Swapping side chains in a minibinder against bacterial Cu-Zn superoxide dismutase

The binder covers a surface of bacterial Cu-Zn superoxide dismutase made of several strands and their neighboring loops, where aromatic and aliphatic side chains lie among polar groups. The binder, 69 residues long, meets it with three strands, a loop and a helix. All structures and effects on binding described here come from computer prediction, not from laboratory measurement.

Target sequence: MKKMVIAAALLGLYGTAQAAPLSVQLDAVDANGVGKEVGKEVGTVSVEQTPYGLVFTPALSGLTPGLHGFHVHMNASCEAGLKDGKPSPAEAAGGHWDPDGTSRHGAPWEDNAHRGDLPPLYVDAHGKAEQPVLAPRLKSLDDLKGRALMVHAGGDNHADHPMPLGGGGVRVACGVIR

Starting binder sequence: MKFEFDVFKLNDNHYIFKYNQADLSEPEKRFPSMYVVKAKNEKEAAKKAKRLIKEIFGDKDVEAIRLSQ

A model of the two together, with the target as the first chain:
Amino acid sequence: MKKMVIAAALLGLYGTAQAAPLSVQLDAVDANGVGKEVGKEVGTVSVEQTPYGLVFTPALSGLTPGLHGFHVHMNASCEAGLKDGKPSPAEAAGGHWDPDGTSRHGAPWEDNAHRGDLPPLYVDAHGKAEQPVLAPRLKSLDDLKGRALMVHAGGDNHADHPMPLGGGGVRVACGVIR
Amino acid sequence: MKFEFDVFKLNDNHYIFKYNQADLSEPEKRFPSMYVVKAKNEKEAAKKAKRLIKEIFGDKDVEAIRLSQ
């Protein structure tokens, strides 16, 4: 006798039926142990499709207050690696996801910039990131699979000036998007 | 600091909130973002958007001007 599996329809926070929400666990990263992931859990980011783009809903803690650069990175790894001969957090993730080959850091709505450039996350005075952001250039959860989700120490002015890559700098939390 | 913002309906209970810093001399405005806020209508969404800008930037002199009516 076959067991009947009743699949419950799961609606996300935004009431779409296009795809179930995706959850990405983010862990703290640092330069310790080249080629090794560093394992303190920071929290999760839930991702949900809407007609206007993907909505990223963070539930993160233990971060410094203020704006943090927030990006999709190319490779499905959060391992530390070498950069200019020195240990570098989450280096194995590669650069910001740039399938169009633009080599430009930009605003989340710009067509001639990295597709992985998301709105920055806001971390409140208690070290929590809970404010959802919308990425209008990302339409399908499938675009994220096989990539990494990254939080940077600094903010993001959505330009390559005065600092490269929006000024986010050091990678502080990372999660592989499965 | 001066910000320009607008809100757009996402669904019955959520609005998209987009903002730019308006007082920079550069053609591109710095710190633009797109957030989602829980709100039942545009008036509530705009109120939450103003509050969020002031919370993020923490400046007593922060002004947020809504672009649409």

Each trial makes one swap in the current lead, meaning the best design so far, and is judged against it. The starting binder is the first lead.

Trial 1. What does L52F, in the binder's helix, do to the complex?

Result: The swap is predicted to destabilize it. Leu52 rests against the target's Gln131, while phenylalanine reaches Tyr122 as well, and binder Tyr35 gains a hydrogen bond to the backbone of target Pro120. The added contacts do not explain the setback, though the rigid ring may fit awkwardly. Leucine stays.

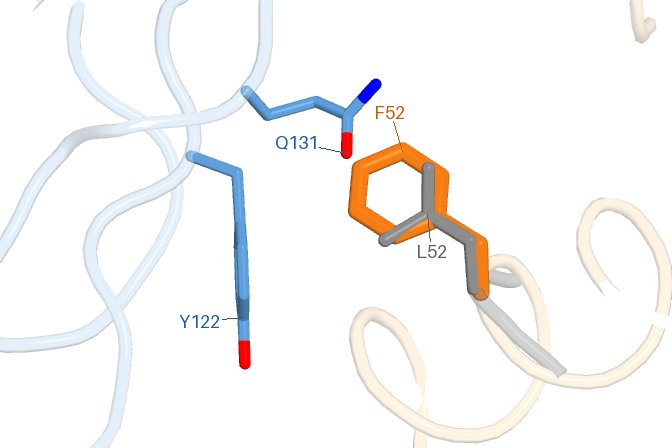
L52F beside target Tyr122 and Gln131, with the old side chain in gray, the new one in orange and target residues in blue. In every panel, a dashed line is a polar contact in that particular model; a bond that most other predictions lack is treated as absent in the text.

Trial 2. How does M34L, on the binder's third strand, fare?

Result: It is predicted to be neutral, so Met34 remains. Leucine gives up methionine's packing on target Leu134 but keeps the backbone hydrogen bond to it, along with the contacts to Trp109 and Pro136. Binder Phe31 also picks up target Asp156. Either nonpolar side chain seems to suit this hydrophobic patch.

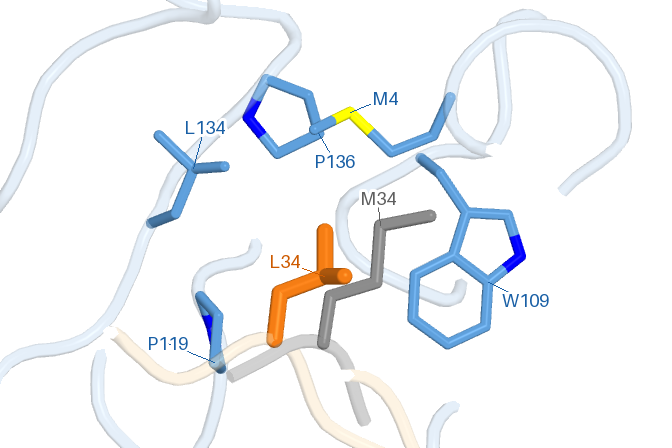
M34L with target Trp109, Pro119, Leu134 and Pro136.

Trial 3. What follows from E28T, in a binder loop?

Result: Binding is predicted to be unchanged, and the swap is dropped. Neither glutamate nor threonine makes a lasting contact with the target here, which probably explains why removing the negative charge matters so little.

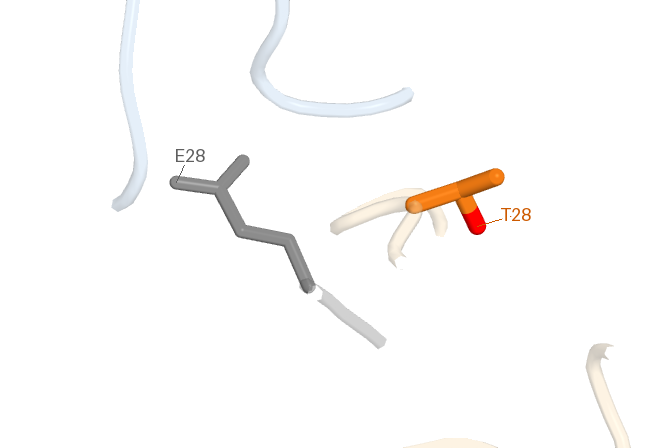
E28T, with the old binder overlaid on the new pose and no target residue near enough to draw.

Trial 4. What is the effect of L10M, on the binder's first strand?

Result: The predicted effect is neutral. Leu10 lies against the target's Thr50 and Tyr52, and methionine keeps Tyr52 while trading Thr50 for Tyr14. One nonpolar contact appears to make up for the other. The current lead keeps its leucine.

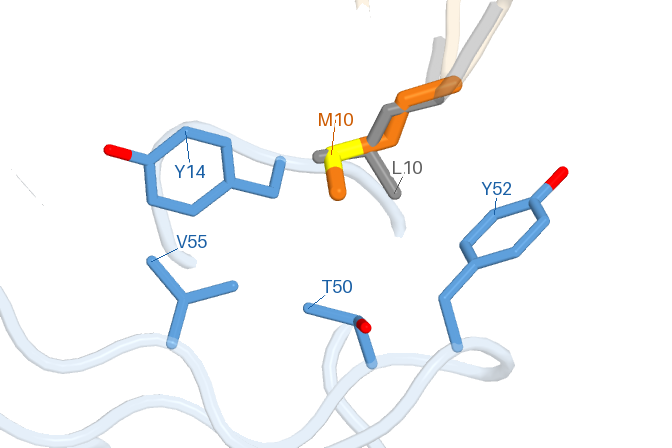
L10M among target Tyr14, Thr50, Tyr52 and Val55.

Trial 5. How does binding respond to S33Y, on the third strand?

Result: This swap is predicted to impair binding and is discarded. Ser33 only grazes target Trp109, Pro119 and Pro120. Tyrosine settles against Leu67 and Pro120, but the neighboring binder residue, Pro32, loses its backbone hydrogen bond to target His158. Making room for the ring may pull this end of the strand out of position.

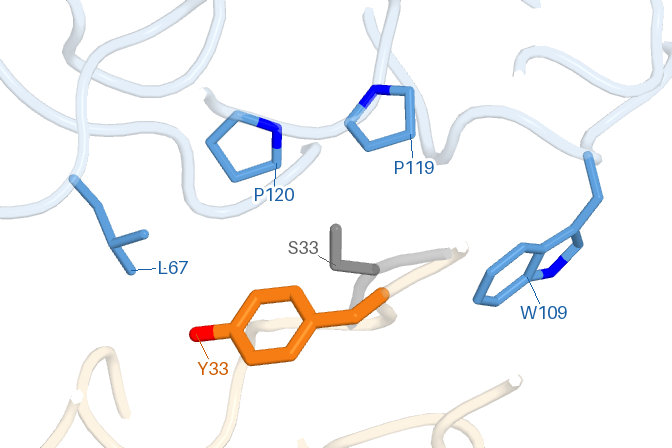
S33Y with target Leu67, Trp109, Pro119 and Pro120.

Trial 6. What happens with I56V, in the helix?

Result: The complex is predicted to be about as stable as before. Valine is one carbon smaller than isoleucine, yet it touches the same target residues, Leu67 and Tyr122, so that carbon seems dispensable. With nothing gained, Ile56 stays.

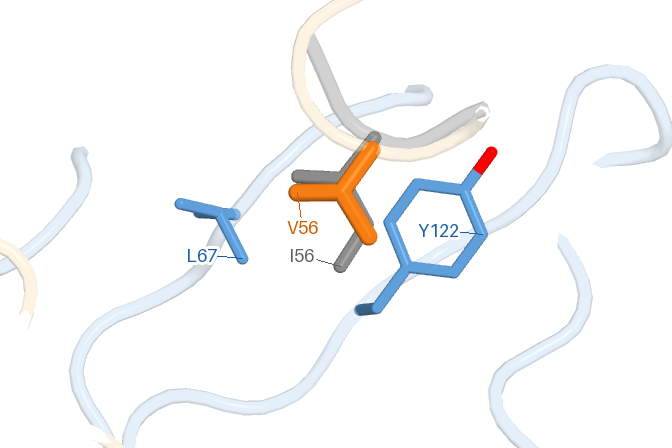
I56V next to target Leu67 and Tyr122.

Trial 7. What does L10Y do on the first strand?

Result: It is predicted to be strongly deleterious. Tyrosine retains leucine's contacts with target Thr50 and Tyr52, adds Val55 and forms a hydrogen bond to Glu48, so the contacts alone do not account for the outcome. Since methionine is tolerated here, the site may need a side chain more pliable than a flat ring. Leu10 remains.

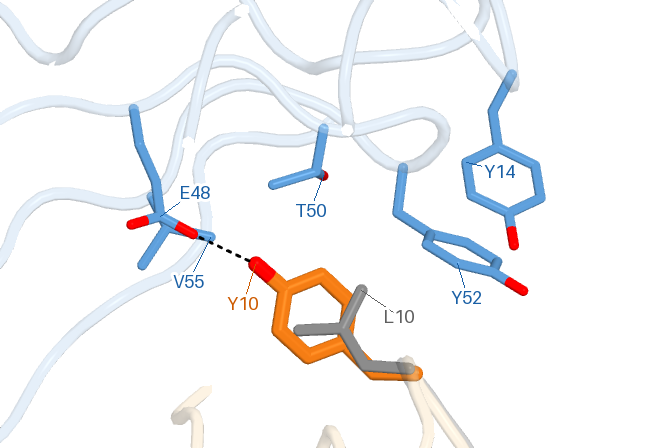
L10Y with target Tyr14, Glu48, Thr50, Tyr52 and Val55.

Trial 8. How does I16L, on the binder's second strand, turn out?

Result: The swap is predicted to destabilize the complex severely and is not kept. Ile16 spans the target's Tyr52 and Leu134, whereas leucine reaches only Leu134, and binder Leu10 also slips off target Thr50. The two side chains are isomers, which points to shape as the cause. Isoleucine branches nearer the backbone, a form that suits strands and may hold this cluster together.

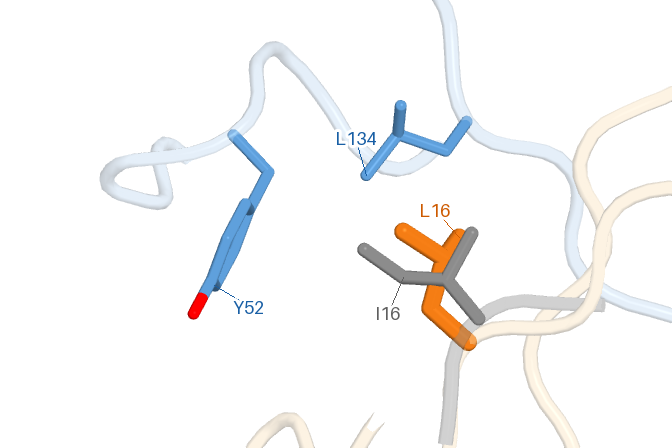
I16L with target Tyr52 and Leu134.

Trial 9. What comes of L52A, in the helix?

Result: Alanine is predicted to impair binding, so Leu52 stays. The short side chain loses leucine's hold on target Gln131 and finds no other regular partner. Binder Tyr35 again gains a hydrogen bond to the backbone of target Pro120, without making up the loss. Taken with phenylalanine, this suggests a site that prefers a medium-sized side chain.

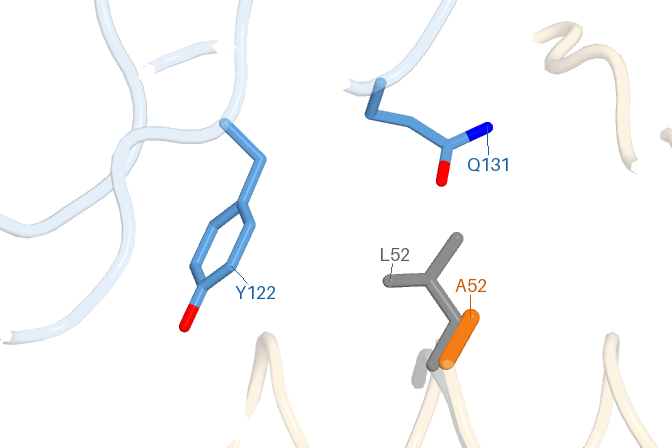
L52A near target Tyr122 and Gln131.

Trial 10. What does P32V, at the start of the third strand, do to the complex?

Result: It is predicted to stabilize the complex, and this design becomes the current lead. Like proline, valine leans on target Trp109 and His158 and makes a backbone hydrogen bond to His158. Farther along, binder Val36 gains contact with target Leu134. Valine suits extended backbones better than proline does, so the whole strand may sit more comfortably.

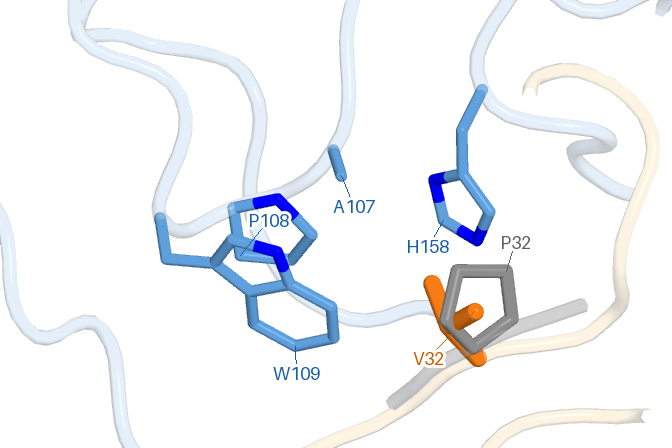
P32V with target Ala107, Pro108, Trp109 and His158.

Trial 11. How does V36Y, on the same strand, fare?

Result: A large predicted impairment of binding rules it out. In the current lead, Val36 nestles among target Tyr14, Val55 and Leu134, with backbone hydrogen bonds to Gln131 and Pro132. Tyrosine keeps only Val55 and the Gln131 bond. Binder Leu10 and His14 both lose target Tyr14, and Leu10 loses Thr50 too. New contacts from binder Ser33 and Tyr35 do not compensate. The ring probably overfills the space and pries the strand away from Pro132.

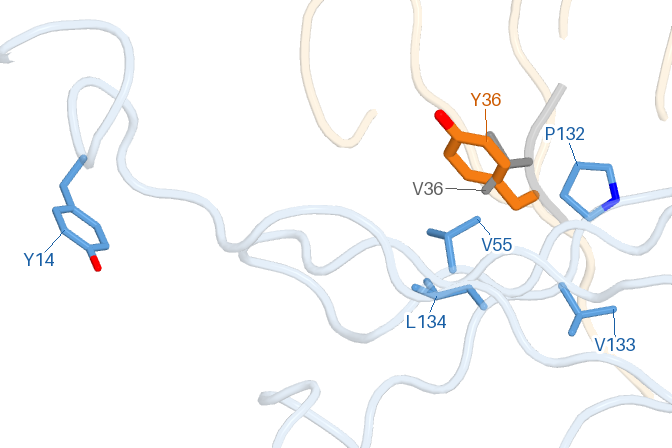
V36Y among target Tyr14, Val55, Pro132, Val133 and Leu134.

Trial 12. What is the effect of K29R, in the binder's loop?

Result: The swap is predicted to be neutral and is left behind. Lys29 merely brushes target Asn157 and Pro162, while arginine forms a salt bridge with Glu110. Charge pairs at an interface's edge compete with water, which may be why this one brings no advantage.

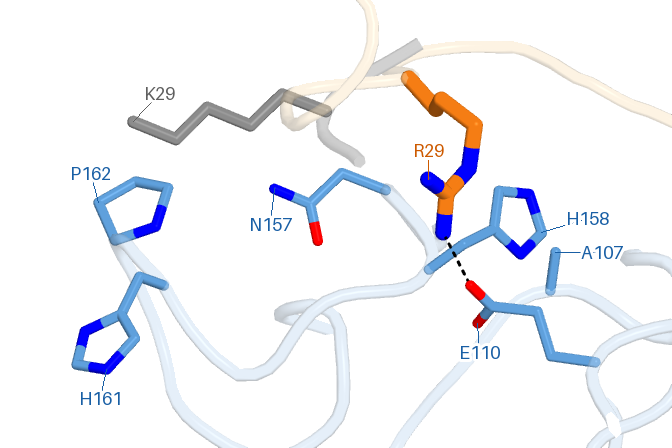
K29R with target Glu110, Asn157, His158 and Pro162.

Trial 13. What follows from R30L, one position along?

Result: No real change in binding is predicted, and Arg30 stays. Arginine only skims target Asn157 and His158, and leucine does the same while also skimming Asp156. Binder Met34 loses contact with target Trp109, at no evident net cost. Neither side chain at position 30 seems to contribute much in this design.

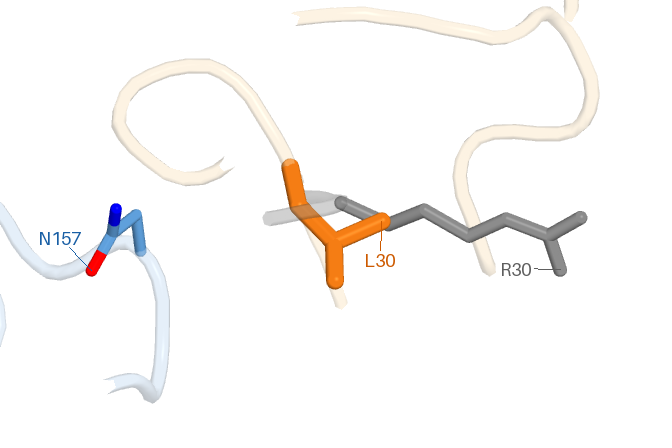
R30L near target Asn157.

Trial 14. How does binding respond to E28V, in the same loop?

Result: This swap, too, is predicted to be neutral. In the current lead, Glu28 has only glancing contact with target Asn157 and Ala159. Valine lies against Pro162, and its backbone forms a hydrogen bond to Asn157. Together with the threonine trial, this suggests a permissive position. Glutamate is retained.

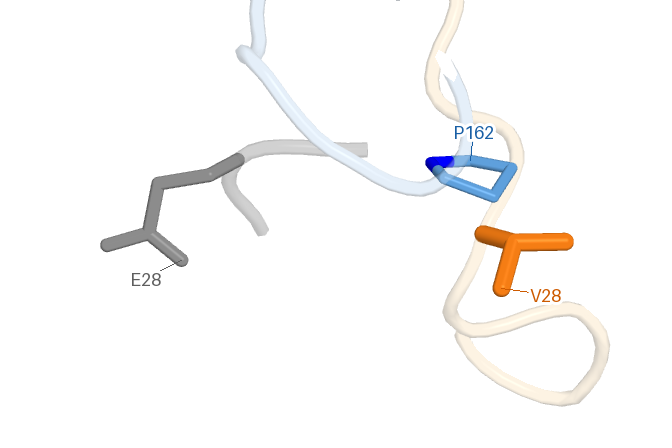
E28V beside target Pro162, with the old binder overlaid on the new pose.

Trial 15. What happens with Y35L, on the third strand?

Result: Leucine is predicted to improve binding, and it joins Val32 in the current lead. Tyr35 contacts target Gln131 and Val133, and leucine keeps just Gln131. Elsewhere, binder Asn20 meets target Trp109, while binder Pro27 and Arg30 gain hydrogen bonds to target Asn157. In exchange, binder Val32 loses its bond to His158, Val36 leaves Leu134 and Phe57 leaves Leu67. The smaller side chain may let the binder settle differently, though no one contact can be credited.

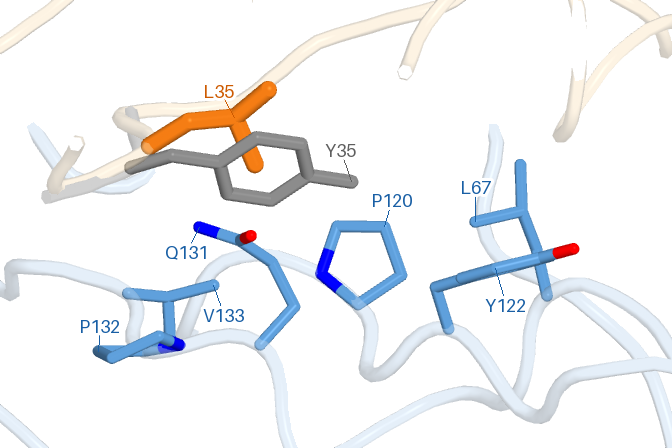
Y35L with target Pro120, Tyr122, Gln131 and Val133.

Trial 16. What does H14R do on the second strand?

Result: It is predicted to be deleterious. Binder His14 rests on target Tyr14, and arginine exchanges this for a salt bridge with Glu48. Binder Leu10 and Asn11 also lose their hold on Tyr14. Farther off, binder Val32 regains its bond to target His158 as Arg30 loses its bond to Asn157. The contacts around Tyr14 seem worth more than the charge pair, and histidine stays.

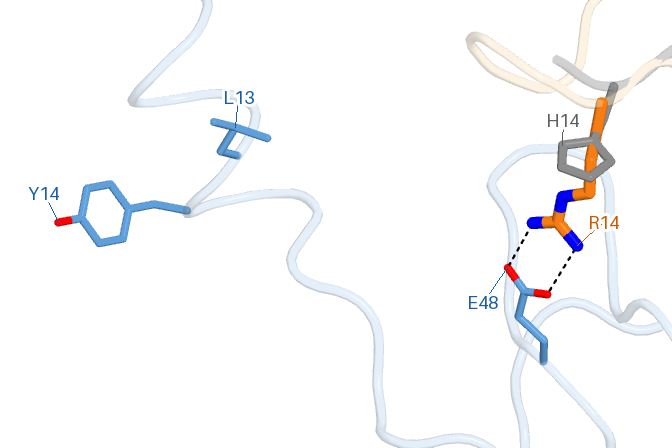
H14R with target Leu13, Tyr14 and Glu48.

Trial 17. How does K9M, on the first strand, turn out?

Result: The complex is predicted to be destabilized, so Lys9 remains. Lysine's backbone forms a hydrogen bond to target Tyr52, which methionine hardly reaches. Binder Leu10, Asn11 and His14 all part from target Tyr14, although Val32 recovers its bond to His158. Because the bond lost at position 9 involves the backbone, the side chain probably acts indirectly, by influencing where the strand lies.

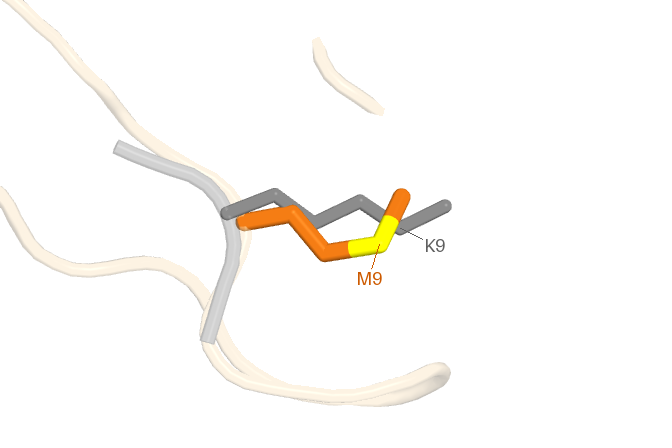
K9M, with no target residue close enough to be shown.

Trial 18. What comes of L10F, on that same strand?

Result: Phenylalanine is predicted to impair binding and is not adopted. It keeps leucine's contacts with target Thr50 and Tyr52 but loses Tyr14. Binder Arg30 loses hydrogen bonds to the backbone of target Asn157 and His158, and Val36 stops packing against Pro132, while Val32 regains its His158 bond. With both aromatic swaps faring worse and methionine neutral, rigid bulk seems the likely problem at position 10.

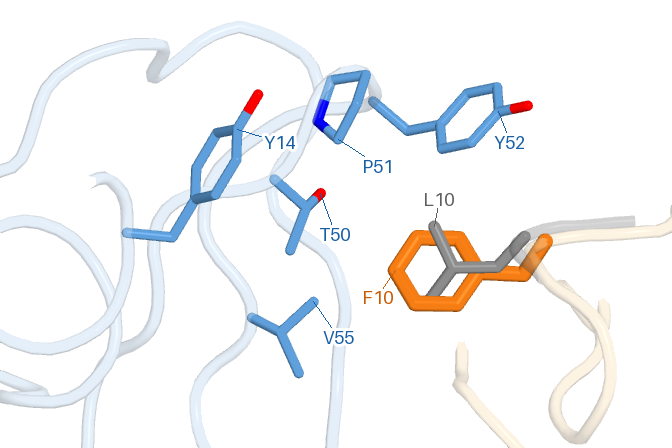
L10F with target Tyr14, Thr50, Pro51, Tyr52 and Val55.

The best design overall carries P32V and Y35L. It is predicted to bind far better than the starting binder, and its interface is modelled with confidence.

Final binder sequence: MKFEFDVFKLNDNHYIFKYNQADLSEPEKRFVSMLVVKAKNEKEAAKKAKRLIKEIFGDKDVEAIRLSQ

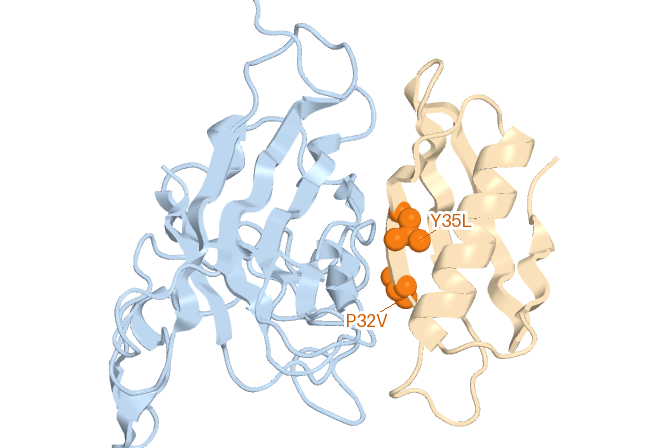
The whole final complex, with the target in pale blue, the binder in pale orange and the side chains that differ from the start as orange spheres.

Against this target, the predictions favor a well-seated third strand. Binder positions 34 and 36 form backbone hydrogen bonds with target Leu134 and Pro132. Position 34 accepts methionine or leucine against target Trp109 and Pro136, while position 36 does much better with compact valine than with tyrosine. Valine is preferred to proline at 32, beside target Trp109 and His158. Serine at 33 and leucine at 35 are each preferred to tyrosine.

Around the target's Tyr14, Thr50 and Tyr52, the predictions favor leucine or methionine at binder position 10 and isoleucine at 16, with Lys9 and His14 left in place. In the helix, they favor medium-sized leucine at 52, against target Gln131, and either isoleucine or valine at 56, against Leu67 and Tyr122. Binder loop positions 28 to 30 tolerate the swaps tried, though none brings a predicted gain.

The predictions argue against aromatic rings at binder positions 10, 33, 35, 36 and 52, against shrinking position 52 to alanine, and against treating leucine as equivalent to isoleucine at 16. Neither new salt bridge is predicted to be beneficial. This surface appears to reward nonpolar side chains of the right size and shape more than added bulk or charge pairs.